# Mutational analysis of a minibinder against a STAS/SEC14 domain protein

The target is a STAS/SEC14 domain-containing protein from Christiangramia.

Target sequence: MSASQKQVELGFVNLSFYKDHVISSIKEGSVIELEEINALLNECKKFFGDKPHIYISIRKNNYNVNPLMYSLLNDYKALKGIAIVTGKPQTLSTAIFESKFAHLPFKVFVNLEEAKLWVKNAI

Starting binder sequence: SEEEKERVRRYAGYLFAQLFEELRRIEEDPGLSEEEERRRLRRVIEKYNEIHDRFYEEMKALQ

Here is the predicted structure of the unmutated complex.
Amino acid sequence: MSASQKQVELGFVNLSFYKDHVISSIKEGSVIELEEINALLNECKKFFGDKPHIYISIRKNNYNVNPLMYSLLNDYKALKGIAIVTGKPQTLSTAIFESKFAHLPFKVFVNLEEAKLWVKNAI
Amino acid sequence: SEEEKERVRRYAGYLFAQLFEELRRIEEDPGLSEEEERRRLRRVIEKYNEIHDRFYEEMKALQ
């Protein structure tokens, strides 16, 4: 069992960093806009630098992402994909909608274990 | 070409619309056990991942 190498709390989100991925848990009711996306990008770039990694989003809570914010990822080469972990129809529906605005691998899984297996094959 | 990219996006959108309809039926069915709901969600997830992988590869090939 490996523990995270670093944990960061930004008020709206908890981030747990590992060698090749970050696990994100956004708080209930959050709205993710430019300020929030920039904070997430800054923390990921500080930890990973140029190292390939996957962003894993645990979607247990209801929150909204402005889908236009996905365009900010176009120049973020170190990010190799996004994995969404969800077990609810509503959050799956939202994730599918958001995927239309993302220009990188955007996968969905029912649990964290399956998402971590994908990380090993994607990087 | 931009016309080819748009056709790929529209087809993916058509397929996603079918998934949205399937998810709506899961949400609206009060008789589903938790086990059956989870099984149906897993099937939708598998379809989504297949559609997305194809869409991503097709868009990448058109760059």

All structures and binding effects described here are predicted by computation, and none has been measured in the laboratory.

## Step 1. D53A

D53, in helix 2 of the starting binder, forms a salt bridge with target K107. The interaction made by the D53A variant is predicted to lose much strength against the starting design, which remains the running best. A53 has no stable contact with the target, and binder L19, Y48 and H52 also lose contacts. The charge pair probably helps hold the surrounding interface in place.

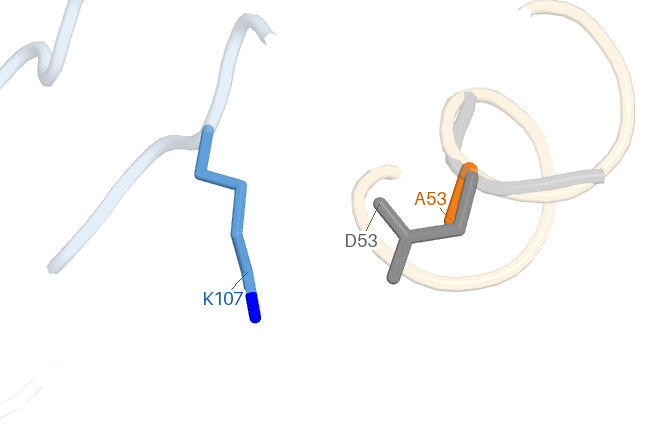
D53A beside target K107, with the old side chain in gray, the new one in orange and the target in blue. The close-ups each come from a single predicted structure, whose polar contacts are dashed; only those that persist from model to model count as bonds in the text.

## Step 2. E37V

Binder E37, in helix 2, rests against target P89. E37V is computed to be unfavorable for binding relative to the running best and is dropped. Valine still meets P89, while binder L41 gains contact with target G87 and binder H52 leaves target P105. These shifts do not clearly explain the loss.

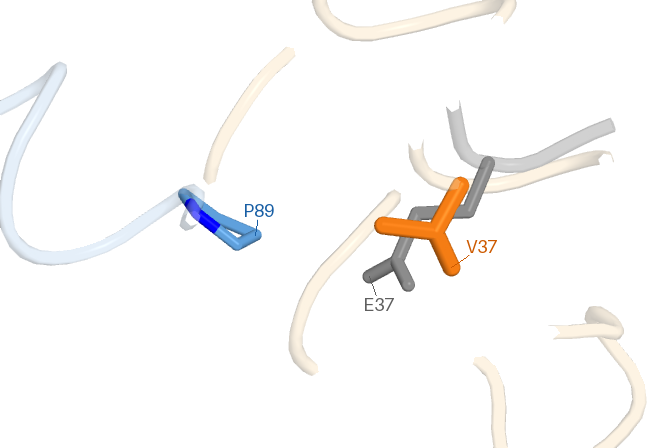
E37V beside target P89.

## Step 3. L19F+I45D

Binder L19, in helix 1, touches target I96, and I45, in helix 2, lies against target L92, V108, F109 and V110. After L19F+I45D, the binder is expected to show a large loss in affinity relative to the running best, and neither mutation is kept. The variant cannot be placed reliably on the target. Burying a charge in a hydrophobic patch is a plausible cause, although the two mutations are not tested separately.

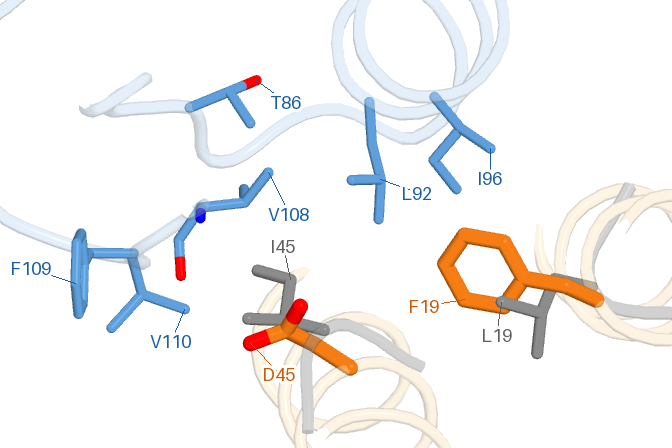
L19F+I45D superimposed on the earlier design's pose, with target L92, I96 and V108 to V110.

## Step 4. L41W

Binder L41, in helix 2, contacts target K88 and P89. The modelled interaction of the L41W variant loses much strength against the running best, so leucine stays. No dependable binding mode emerges, possibly because the indole ring is too bulky to fit beside this target loop.

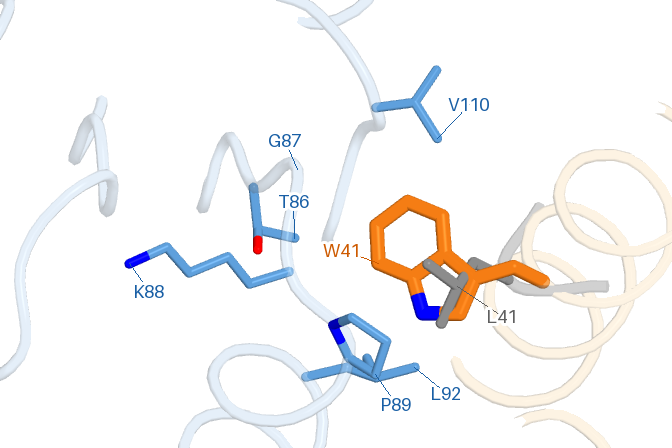
L41W with target T86 to P89, L92 and V110.

## Step 5. H52N

Binder H52, in helix 2, lies against target P105 and F106 and hydrogen-bonds to the F106 backbone. H52N has essentially no predicted effect on binding, and the running best is unchanged. Asparagine preserves the hydrogen bond but gives up the packing, while binder L19 leaves target I96 and binder Y48 loses its bond to the target backbone. Hydrogen bonding may therefore matter more than a ring at position 52.

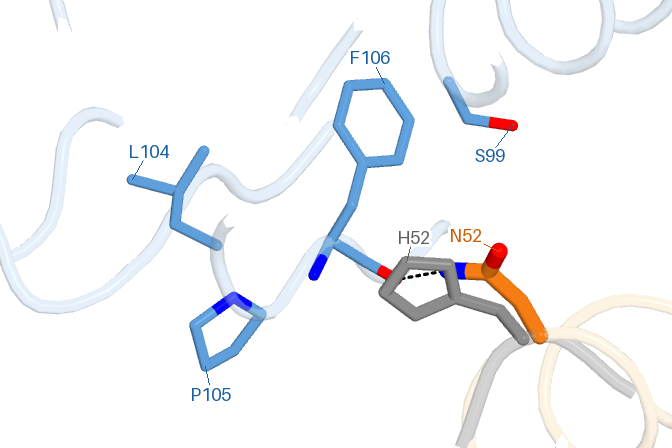
H52N with target S99, L104, P105 and F106.

## Step 6. F16S+Y48I

Binder F16, in helix 1, covers target I96 and K100. Y48, in helix 2, contacts target I96, S99 and F106 to V108, with hydrogen bonds to S99 and the F106 backbone. After F16S+Y48I, the binder is predicted to show a loss in affinity relative to the running best, and the pair is discarded.

S16 only grazes its former partners, and I48 touches target I96 and V108 without hydrogen bonds. Binder H52 moves its backbone bond from target F106 to S99. Lost packing and lost polar contacts could both contribute, but neither mutation can be singled out.

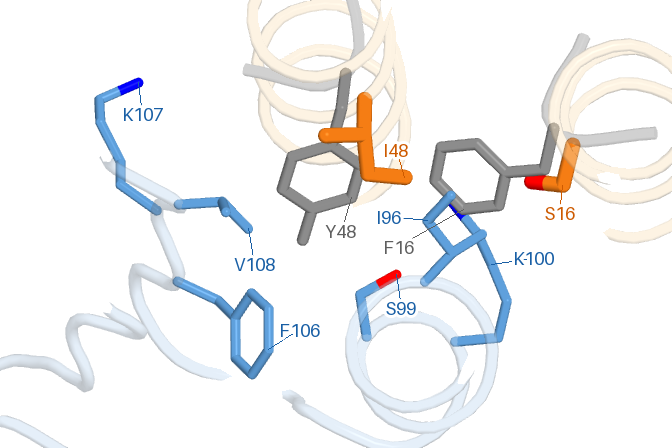
F16S+Y48I with target I96, S99, K100 and F106 to V108.

## Step 7. N49Y

Binder N49, in helix 2, touches target K107 and hydrogen-bonds to the backbone of target V108. The interaction made by the N49Y variant is computed to be far weaker than that of the running best, so asparagine is retained. The variant's position on the target is uncertain. Tyrosine is probably too long to reproduce the close approach of the amide to this strand.

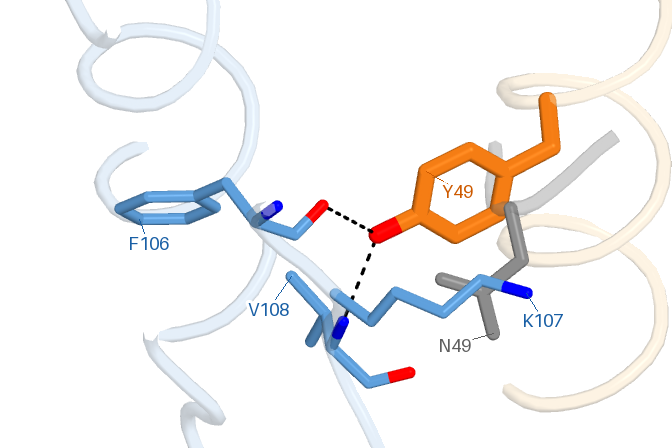
N49Y with target F106, K107 and V108.

## Step 8. D53Q

This mutation puts a neutral amide in place of binder D53, the salt-bridge partner of target K107. D53Q is predicted to be strongly unfavorable compared with the running best and is not adopted. Glutamine makes only marginal contact with K107. Together with D53A, this suggests that the site needs a negative charge and that polarity alone is insufficient.

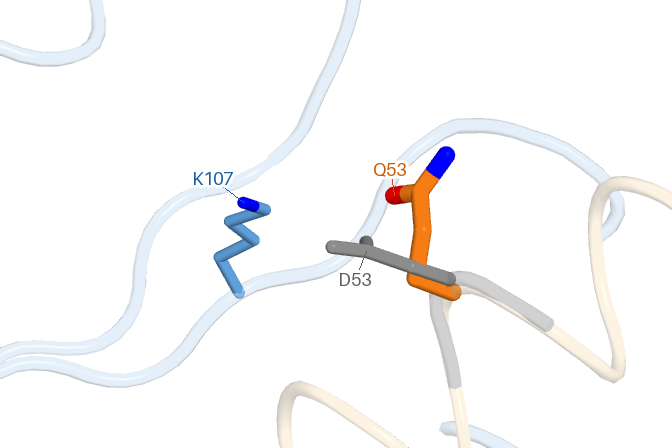
D53Q beside target K107.

## Step 9. G13F

Binder G13, in helix 1, has no persistent contact with the target. After G13F, the binder is expected to show a gain in affinity, and this variant becomes the running best. F13 lies against target K100. Its flat ring probably offers a broad surface to the long lysine side chain, extending the interface.

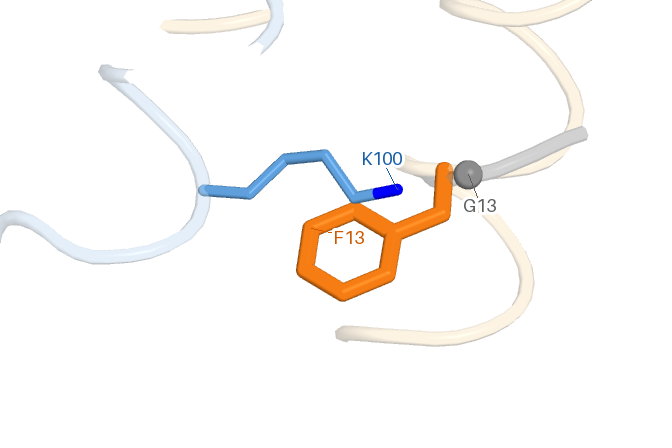
G13F beside target K100.

## Step 10. A17D

Binder A17, one turn along helix 1 from F13, makes no lasting target contact. The modelled interaction of the A17D variant gains strength over the running best, and A17D is carried forward with G13F. D17 also lacks a stable partner, so contacts do not explain the gain. Longer-range attraction to target K100 is one possibility.

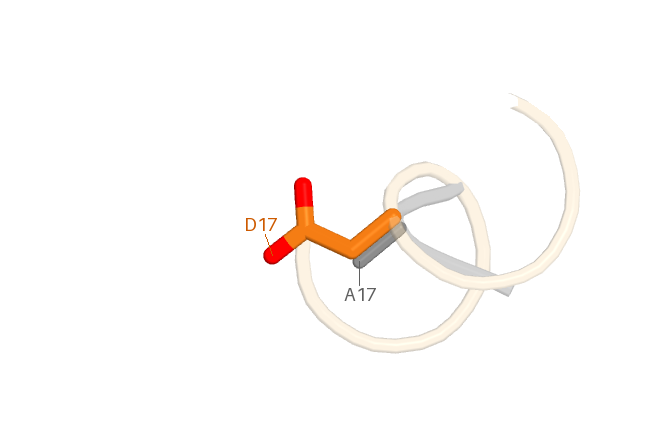
A17D, with no target residue near enough to be drawn.

## Step 11. F13L

Binder F13, which leans on target K100, is exchanged for a smaller aliphatic residue. F13L is computed to be highly unfavorable against the running best, so phenylalanine stays. Leucine still reaches K100, which suggests that the benefit depends on the size or aromatic character of the ring rather than on contact alone.

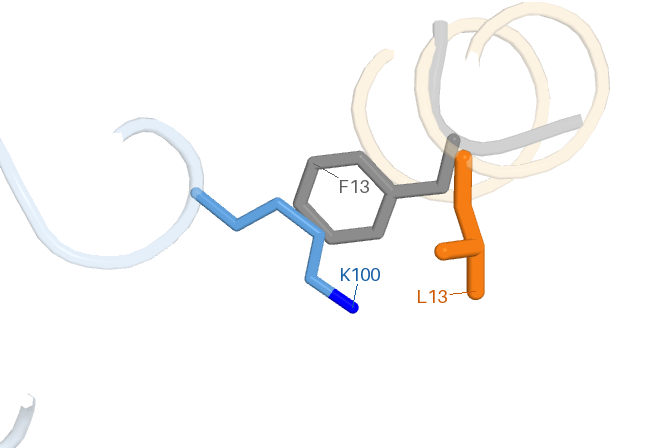
F13L beside target K100.

## Step 12. F13I

Here a β-branched side chain replaces the binder F13 ring next to target K100. After F13I, the binder is predicted to show a large loss in affinity relative to the running best, which is retained. Isoleucine scarcely reaches K100. Both aliphatic replacements thus point toward a preference for an aromatic face at this position.

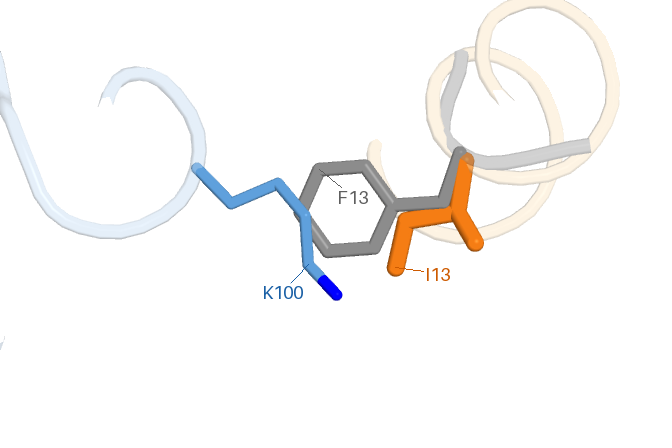
F13I beside target K100.

## Step 13. F16Y

This mutation adds a hydroxyl to binder F16, which sits against target I96 and K100. The interaction made by the F16Y variant is expected to lose strength against the running best, and the mutation is set aside. Tyrosine keeps the same partners, leaving the loss unexplained by contacts. The hydroxyl may be partly shielded from water without gaining a hydrogen bond in return.

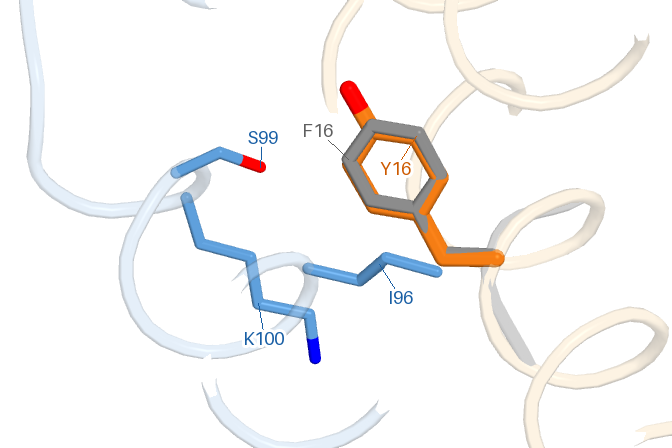
F16Y with target I96, S99 and K100.

## Step 14. E27M

In the running best, binder E27 in helix 1 touches target P89. E27M has no appreciable effect on computed binding and is not carried forward. Methionine contacts target P89 and Q90, and binder I26 also reaches P89. The site appears to tolerate either a charged or a nonpolar chain, with little reward for added packing.

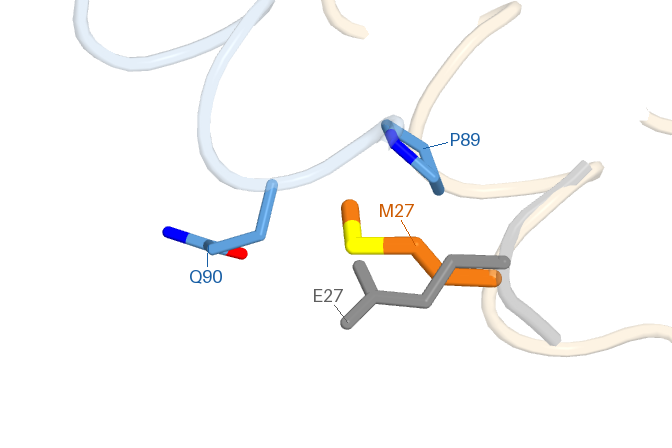
E27M with target P89 and Q90.

## Step 15. F20I+Y48H

Binder F20, in helix 1, lies across target S93, I96 and F97. Binder Y48 spans target I96, S99 and F106 to V108, hydrogen-bonding to S99 and the F106 backbone. After F20I+Y48H, the binder is predicted to show a gain in affinity over the running best, and both mutations are carried forward.

I20 retains target I96 and F97, while H48 retains target I96, S99 and F106, including the hydrogen bond to S99. Binder D17 now forms a salt bridge with target K100, binder H52 switches its backbone bond from target F106 to S99, and binder I45 leaves target F109 and V110. The smaller side chains may let the helices settle differently while preserving a polar contact that I48 cannot make in step 6. The gain cannot be assigned to either mutation alone.

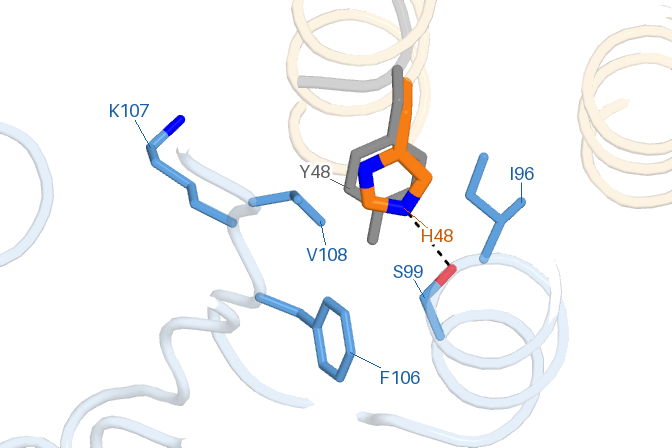
Y48H with target I96, S99 and F106 to V108.

## Step 16. L41V

This mutation shortens binder L41, which borders target K88 and P89. The modelled interaction of the L41V variant roughly keeps the strength of the running best, so leucine remains. Valine holds on to P89 and trades K88 for target G87. Alongside L41W, this suggests that the site accepts a smaller side chain more readily than a much larger one.

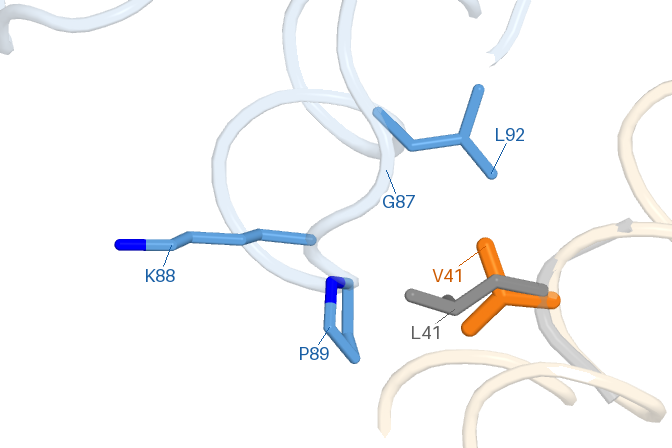
L41V with target G87, K88, P89 and L92.

## Final design and target preferences

The best design overall is G13F+A17D+F20I+Y48H, which is predicted to bind far more strongly than the starting design.

Final binder sequence: SEEEKERVRRYAFYLFDQLIEELRRIEEDPGLSEEEERRRLRRVIEKHNEIHDRFYEEMKALQ

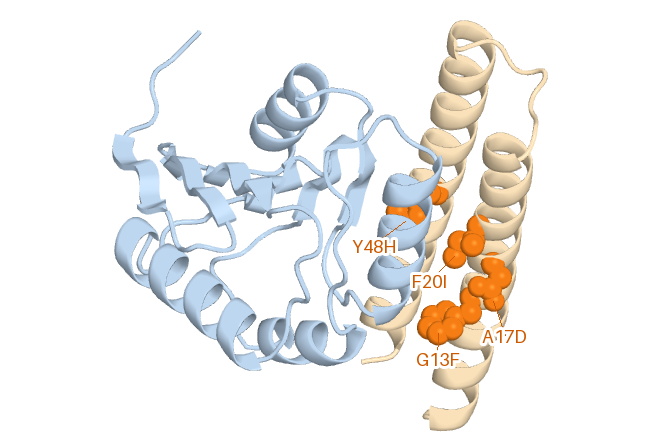
The final complex, with the target in pale blue, the binder in pale orange and the side chains that differ from the start as orange spheres.

On binder helix 1, the predictions favor phenylalanines at positions 13 and 16 and an aspartate at 17, all gathered around target K100. Nonpolar L19, I20 and L23 cover the target helix from P89 to F97, although their individual contributions are not isolated.

On helix 2, the predictions favor a negative charge at 53 to pair with target K107 and a compact amide at 49 to bond to the target V108 backbone. Histidine and asparagine serve about equally as backbone hydrogen-bond partners at 52. Histidine at 48, bonded to target S99, is favored in combination with I20. Position 45 is probably best kept hydrophobic against target L92 and V108, and position 41 accepts leucine or valine. Near target P89, binder position 27 tolerates methionine, whereas 37 does better with glutamate than with valine.

The predictions argue most strongly against neutralizing binder D53, placing bulky aromatics at 41 or 49, replacing F13 with an aliphatic residue, and introducing L19F+I45D. F16Y and F16S+Y48I carry smaller but clear predicted costs.